Substitutions in an antibody against TusA

The target is the sulfurtransferase TusA from Gammaproteobacteria.

Target sequence: MPDRILDASGLHCPMPLLKTKLELNGMSPGQELEVIATDAGSARDIPAFLKLSSHELMSSSEADGCYHFVIRCGQR

Starting antibody Fv, with heavy (H:) and light (L:) chains each numbered sequentially: VH: EVQLVESGGGLVQPGGSLRLSCAASGYTFTIYSIHWVRQAPGKGLEWIGGILPFFGLTIFSPKFKGRFTISADTSKNTAYLQMNSLRAEDTAVYYCARESHGLFYDYWGQGTLVTVSS VL: DIQMTQSPSSLSASVGDRVTITCRASSSSELLKVHWYQQKPGKAPKLLIYSDSNLQSGVPSRFSGSRSGTDFTLTISSLQPEDFATYYCQQGLSGTTFGQGTKVEIK

In silico complex, binder last:
């Protein structure tokens, strides 16, 4: 079970990534965030952002037209 | 109307550098990625990389990472392609294109020719 | 990155012919979508079909796209004189890659 779930389905760039960044900023290191998105651009951009951050992508999957990301909050 | 206009192409010697510009208008610049795609004479389309200006987030074809950089100036609605250590094989028409949220290019500039020759 | 293998590299056809161009993706994903472009000499590419099968505004209905597994197809149901051009497929999910192109020429 993730510590938080962000349902960004139906939202378009930049909103899913923006909300992901905002949610992670309010979390403690080691906590897990699940992000649900339907926007194809966000599905590319969220992992790309995480590579440049201290956060860790724990899993990435696709189901029922949705992209699912589990992210471990990193150190600030 | 959405418009993209490339500029900065020209003749440059091998080993040289050149900066291309892509001036965008007619849409909200920050929320759509701008990508650079080139086409050598008689050849197909080759993706270089792109930038999402809202975050300054860049992605690159592994082929060009290190020699080329992409940036954007949101105050001027302009994206840039900085090309360094140019080689004859970099001779091409360089296009900028706006990427729609579905990861396709719905608007293209007219292209700017870069010729790398002694 | 996902590679797009486009075939044929060229074809000759007559006005009125049905033309089929195929791209095969190197990997499968239900989220992978393929887009199609037309390019005439000296011009930038023009979007025809996005997300496998959606017709871009202003594109004639003789153009259509379809998908079967990792095979993506562009079809021109009745070739017109203005359709003699080069066509490219493209995906953007894992890097951006274009097919090699298909030149459609007058027979």
């Amino acid at each position: 079970m993730p510590d938080r779930i962000l349902d960004a389905s139906g939202l378009h760039c930049p909103m899913p990534l923006l909300k992901t960044k905002l949610e992670l900023n309010g979390m403690s290191p080691g906590q897990e965030l699940e992000v649900i998105a339907t926007d194809a651009g966000s599905a590319r951009d969220i992992p790309a952002f995480l590579k440049l951050s201290s956060h860790e992508l724990m899993s990435s999957s696709e189901a029922d037209g949705c992209y699912h990301f589990v992210i471990r909050c990193g150190q600030r | 109307e959405v418009q993209l206009v490339e500029s900065g192409g020209g003749l440059v010697q091998p080993g040289g550098s050149l900066r291309l510009s892509c001036a965008a208008s007619g849409y909200t610049f920050t929320i759509y990625s701008i990508h650079w795609v080139r086409q050598a004479p008689g050849k197909g389309l080759e993706w270089i990389g792109g930038i999402l200006p809202f975050f300054g987030l860049t992605i690159f074809s592994p082929k060009f990472k290190g020699r080329f950089t992409i940036s954007a100036d949101t105050s001027k609605n302009t994206a840039y392609l900085q090309m360094n250590s140019l080689r004859a094989e970099d001779t091409a028409v360089y296009y900028c294109a706006r990427e729609s949220h579905g990861l396709f290019y719905d608007y293209w500039g007219q292209g700017t020719l870069v010729t790398v020759s002694s | 990155d996902i590679q797009m293998t486009q075939s044929p590299s060229s074809l000759s056809a007559s006005v009125g012919d049905r033309v089929t161009i195929t791209c095969r993706a190197s990997s499968s994903s239900e989220l992978l979508k393929v887009h199609w472009y037309q390019q005439k000499p000296g011009k930038a590419p023009k979007l025809l079909i996005y997300s496998d099968s959606n017709l871009q505004s202003g594109v004639p209905s003789r153009f259509s796209g379809s998908r079967s597994g990792t095979d993506f197809t562009l079809t021109i149901s009745s070739l017109q004189p203005e359709d003699f051009a080069t066509y490219y497929c493209q995906q953007g999910l894992s890097g951006t890659t274009f097919g090699q192109g298909t030149k459609v020429e007058i027979k």

Every structure and binding outcome here comes from computed models, and none has been measured.

What does H:p.Glu99Leu do in CDR-H3, where the glutamate forms a salt bridge with the target's Arg44? Predicted affinity decreases sharply, and the starting design remains the baseline. The variant cannot be placed on the target with confidence. Leucine has no charge to offer arginine, so the lost salt bridge is the likely cause.

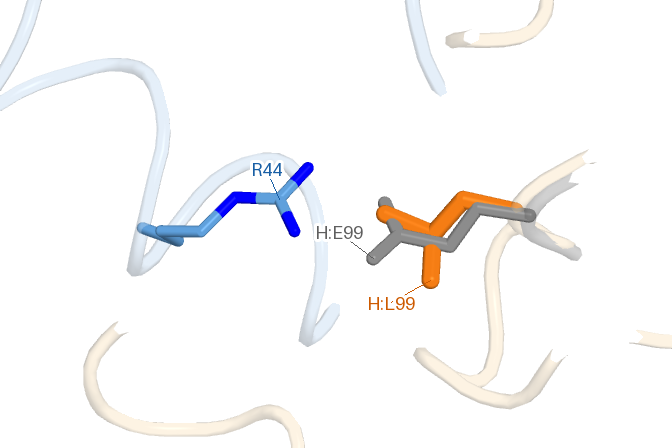
H:p.Glu99Leu overlaid on the baseline pose near Arg44, with the old side chain in gray, the new one in orange and target residues in blue. The close-ups each come from a single predicted structure, whose polar contacts are dashed; some don't hold up in repeat predictions, and the text doesn't count them.

In CDR-L1, L:Leu31 rests against Glu62 and Tyr67 on the target's strands, so how does L:p.Leu31Tyr fare? The substitution is predicted to be deleterious and is dropped. No reliable binding arrangement emerges, perhaps because the larger ring does not fit where leucine sits.

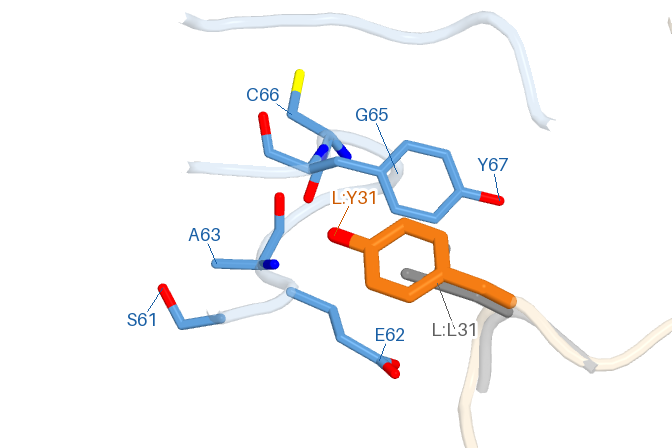
L:p.Leu31Tyr overlaid on the baseline pose near target Glu62, Gly65 and Tyr67.

What follows from H:p.Leu57Tyr, at a CDR-H2 position that lies against the target's helical residues Asp45, Ala48 and Phe49? There is a large decrease in predicted affinity, so leucine stays. The model finds no convincing pose, which suggests that this partly nonpolar patch has too little room for tyrosine.

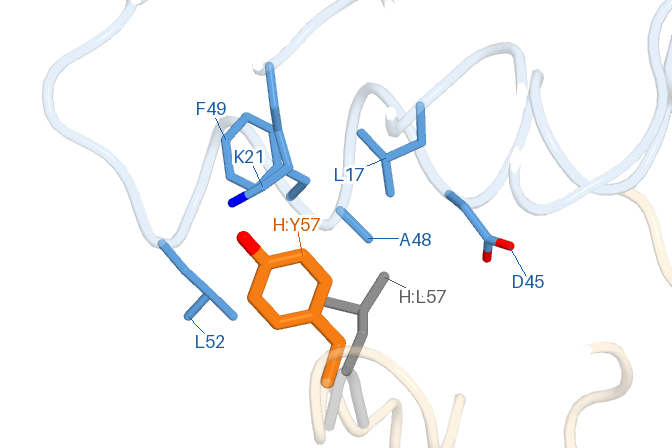
H:p.Leu57Tyr overlaid on the baseline pose near target Asp45, Ala48 and Phe49.

Also in CDR-H2, H:Leu52 touches Cys13 in a target loop; what is the effect of H:p.Leu52His? It is predicted to be strongly deleterious, and the baseline is unchanged. With the complex uncertain, there are no new contacts to inspect. A rigid imidazole ring may be the wrong shape for this space.

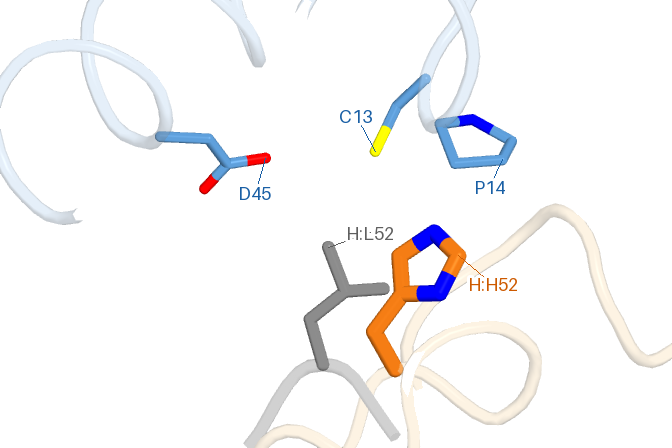
H:p.Leu52His with target Cys13, Pro14 and Asp45.

How does H:p.Ser33Arg affect CDR-H1, where the serine only grazes target Arg44? Predicted affinity increases, and this variant becomes the baseline. H:Arg33 lies against Cys13 and Gly41, hydrogen-bonds to the Gly41 backbone and forms a salt bridge with Asp45. These gains apparently outweigh having the positive Arg44 close by. Elsewhere, L:Gly92 gains a backbone hydrogen bond to Arg44, while Gly41 loses its backbone hydrogen bond with H:His101 and its contact with H:Leu103.

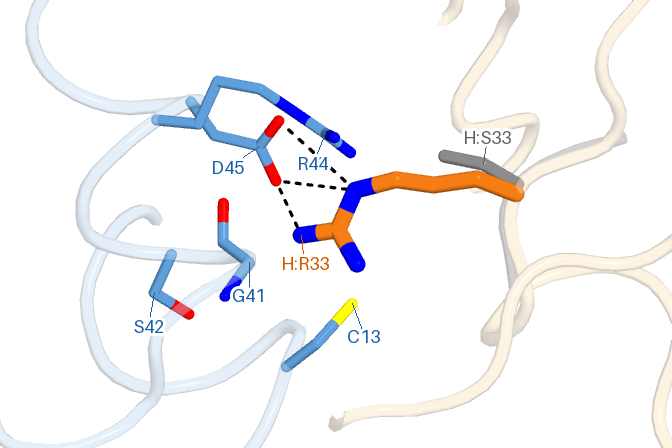
H:p.Ser33Arg with target Cys13, Gly41, Arg44 and Asp45.

The ring of H:Phe55 in CDR-H2 covers the target's Pro14, Leu17, Leu18 and Lys21, so what happens with H:p.Phe55Met? Predicted affinity decreases, and phenylalanine is retained. Methionine still meets Leu17 and Lys21 and now reaches Phe49, but leaves Pro14 and Leu18. A thin, flexible chain probably covers this largely hydrophobic surface less well than a flat ring.

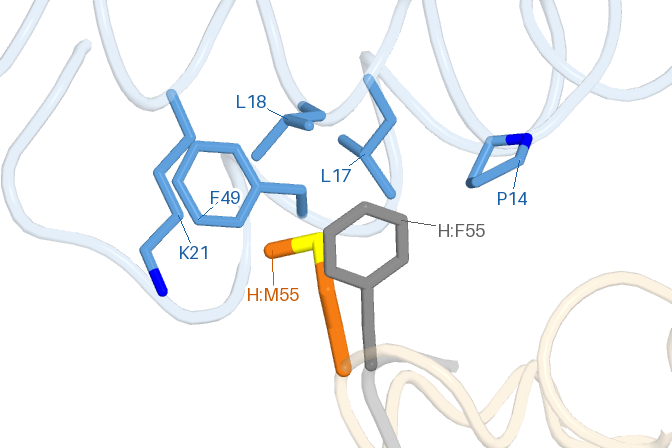
H:p.Phe55Met with target Pro14, Leu17, Leu18, Lys21 and Phe49.

What about H:p.Leu52Ala, which shortens the side chain touching target Cys13? This step is predicted to be highly deleterious and is not carried forward. Alanine loses Cys13 and only brushes Asp45. A methyl group seems too small to fill the site, and it offers no polar interaction in exchange.

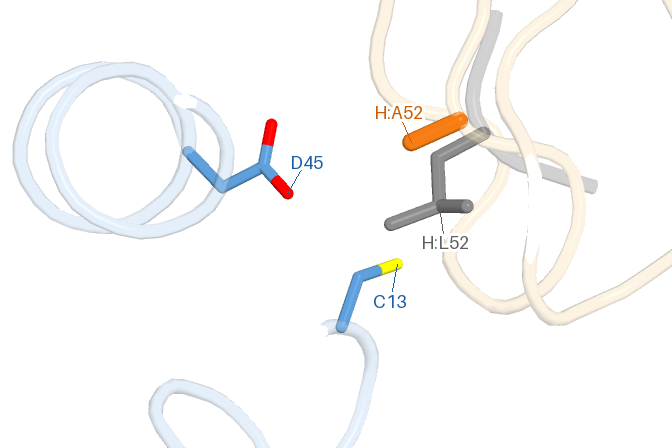
H:p.Leu52Ala with target Cys13 and Asp45.

How does H:p.Phe55Tyr, which adds a hydroxyl to the ring over target Pro14, Leu17, Leu18 and Lys21, compare with the baseline? Predicted affinity decreases steeply, so the substitution is discarded. Tyrosine keeps the same neighbors and even adds hydrogen bonds to the backbone of Pro14 and Leu18, so the contacts alone do not explain the result. One possibility is that burying the hydroxyl costs more than those bonds return.

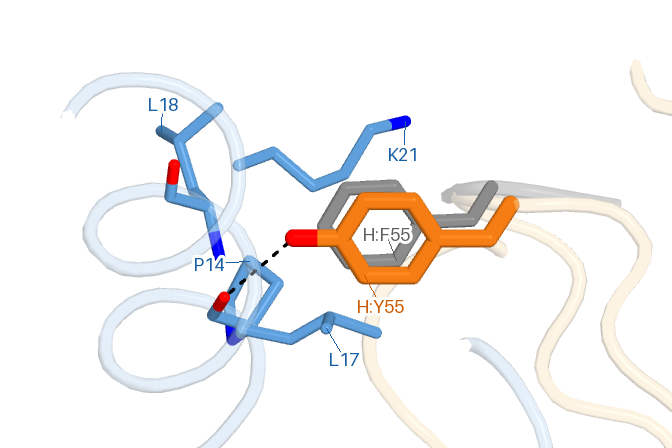
H:p.Phe55Tyr with target Pro14, Leu17, Leu18 and Lys21.

In CDR-H1, H:Ile31 leans on target Pro14; what comes of H:p.Ile31Thr? The change is predicted to be neutral, and the baseline keeps isoleucine. Threonine makes only faint contact with Cys13 and Pro14, and H:Leu57 slips away from Phe49. The isoleucine's packing therefore appears to contribute little.

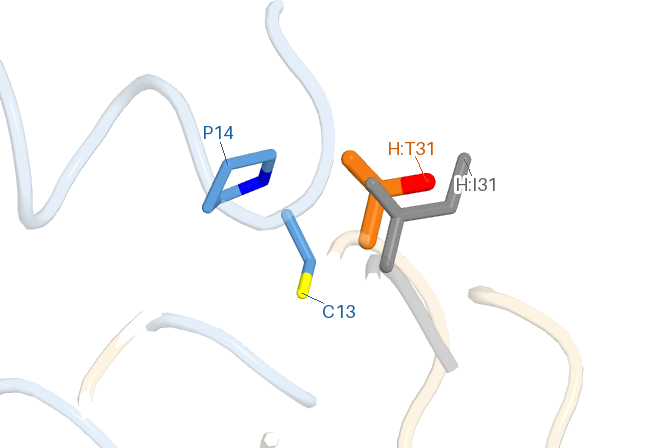
H:p.Ile31Thr with target Cys13 and Pro14.

What does H:p.His101Tyr do at a CDR-H3 position that now sits against the target's His12? Predicted affinity stays about the same, and histidine remains. Tyrosine also meets His12, while H:Leu57 again loses contact with Phe49. Either aromatic ring seems adequate beside this loop.

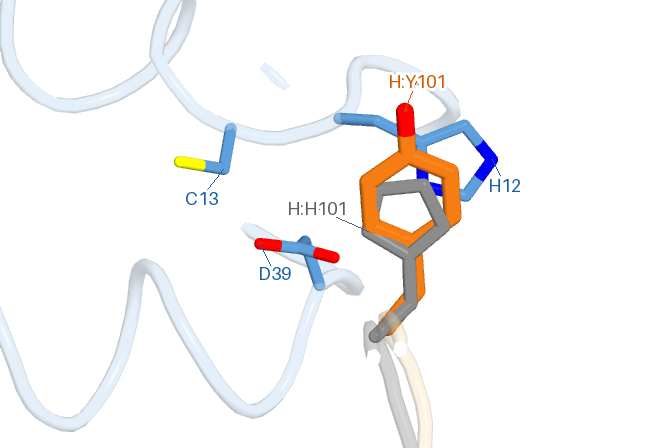
H:p.His101Tyr with target His12, Cys13 and Asp39.

H:Phe54 in CDR-H2 contacts target Pro14, so how does H:p.Phe54Met turn out? It is predicted to be neutral, leaving the baseline as it is. Methionine preserves the Pro14 contact. A nonpolar side chain appears sufficient here, whereas the same exchange at neighboring H:Phe55 gave up part of a broader patch.

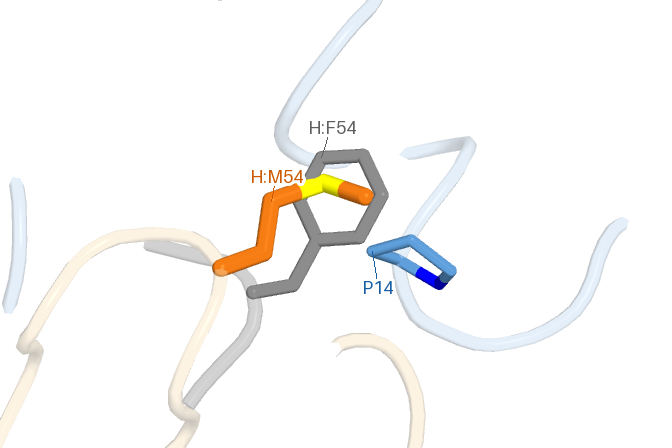
H:p.Phe54Met with target Pro14.

What is the result of H:p.Leu103Gly, which removes a CDR-H3 side chain resting on target Ala40? A decrease in predicted affinity means that leucine is kept. Glycine makes no consistent contact with the target. The lost hydrophobic packing is a likely reason, and extra flexibility in the loop may add to it.

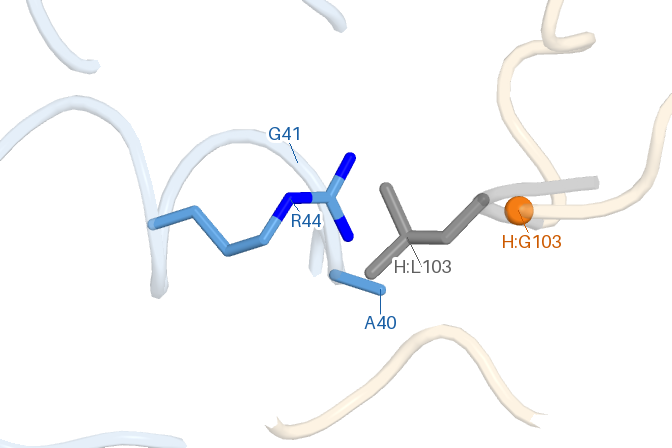
H:p.Leu103Gly with target Ala40, Gly41 and Arg44.

In CDR-L3, L:Leu93 lies against target Tyr67; what happens with L:p.Leu93Tyr? The substitution is predicted to be beneficial and joins H:Arg33 in the baseline. The new tyrosine trades the Tyr67 contact for packing and a hydrogen bond with Glu62, while L:Gly92 loses its backbone hydrogen bond to Arg44. Giving the acidic Glu62 a hydrogen-bond donor, which leucine's side chain lacks, plausibly accounts for the gain.

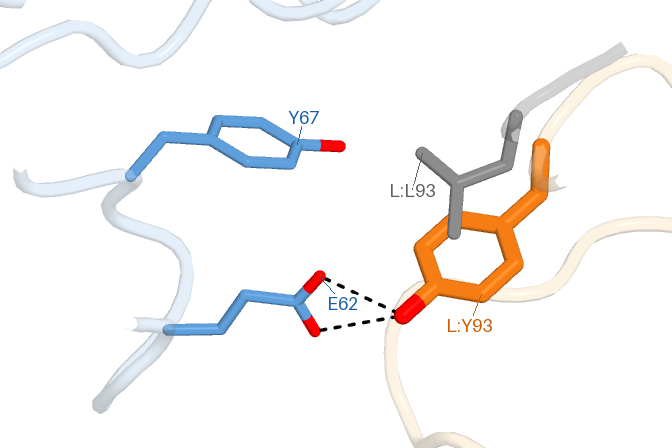
L:p.Leu93Tyr with target Glu62 and Tyr67.

How does H:p.Leu52Asn fare in place of the leucine that touches target Cys13? Predicted affinity increases, and asparagine is carried forward. It sits against Asp45 and hydrogen-bonds to it, joining H:Arg33 at that carboxylate. Asparagine is close to leucine in size, so it may fit where histidine was too bulky and alanine too short, while adding a polar bond. Histidine, however, was tried only before H:Arg33 was present.

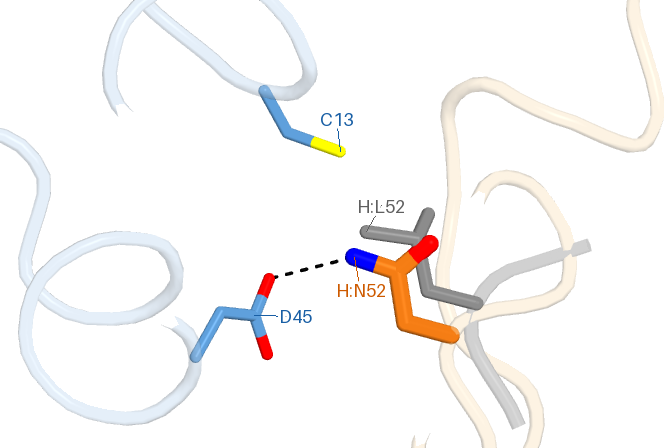
H:p.Leu52Asn with target Cys13 and Asp45.

With H:Asn52 and L:Tyr93 in place, what does H:p.Arg33Ser do, given that the arginine contacts target Cys13, Gly41 and Asp45? The return to serine is predicted to be severely deleterious, so arginine stays. The variant has no dependable pose. Serine is too short and lacks the charge to reproduce the salt bridge, and the later substitutions evidently cannot compensate.

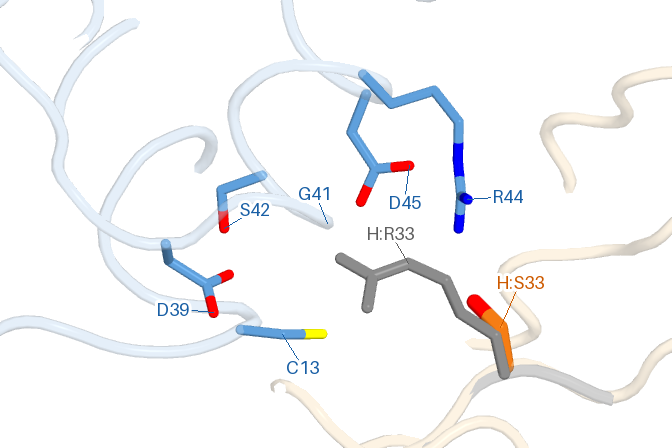
H:p.Arg33Ser overlaid on the baseline pose near target Cys13, Gly41, Arg44 and Asp45.

H:Leu57 now rests on target Asp45 and Phe49, so what follows from H:p.Leu57Glu? Predicted affinity decreases greatly, and the substitution is rejected. The modelled complex is too uncertain to show contacts, but glutamate would put a negative charge beside both an aspartate and a hydrophobic ring. Together with the tyrosine result, this suggests a preference for a medium-sized nonpolar side chain.

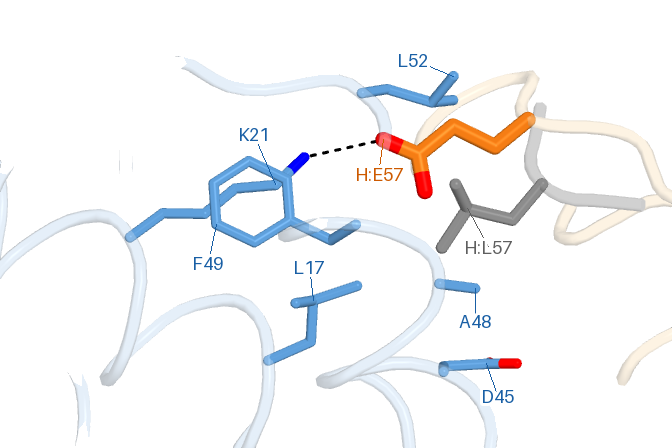
H:p.Leu57Glu with target Asp45, Ala48 and Phe49.

The best design overall combines H:p.Ser33Arg, H:p.Leu52Asn and L:p.Leu93Tyr. Its predicted affinity is far higher than that of the starting design, although confidence in the modelled interface is only moderate.

Final sequence: VH: EVQLVESGGGLVQPGGSLRLSCAASGYTFTIYRIHWVRQAPGKGLEWIGGINPFFGLTIFSPKFKGRFTISADTSKNTAYLQMNSLRAEDTAVYYCARESHGLFYDYWGQGTLVTVSS VL: DIQMTQSPSSLSASVGDRVTITCRASSSSELLKVHWYQQKPGKAPKLLIYSDSNLQSGVPSRFSGSRSGTDFTLTISSLQPEDFATYYCQQGYSGTTFGQGTKVEIK

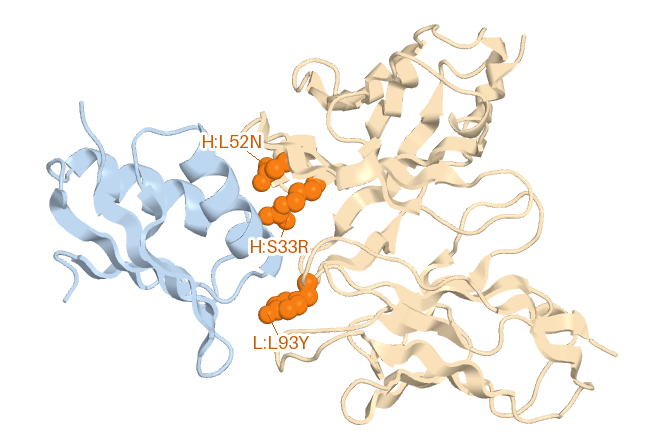
The whole final complex, with the target in pale blue, the antibody in pale orange and the side chains that differ from the start as orange spheres.

Against TusA, the predictions favor matching the target's charged residues with complementary partners. Asp45 is best served by the long, positive H:Arg33 and the compact amide of H:Asn52. Arg44 calls for the negative charge of H:Glu99, and Glu62 for a hydrogen-bond donor such as L:Tyr93, alongside the untested L:Ser29.

Around these, the predictions favor nonpolar side chains of the right size: H:Phe55 over Pro14, Leu17, Leu18 and Lys21, H:Leu57 against Phe49, H:Leu103 on Ala40 and L:Leu31 beside Tyr67. H:Ile31, H:Phe54 and H:His101 each tolerate the replacement tried. The models argue against removing either salt bridge, replacing H:Leu57 or L:Leu31 with tyrosine, placing an acid beside Asp45, using histidine or alanine at heavy-chain position 52, and stripping the side chain from H:Leu103. They also disfavor methionine or tyrosine in place of H:Phe55, even though tyrosine adds hydrogen bonds there.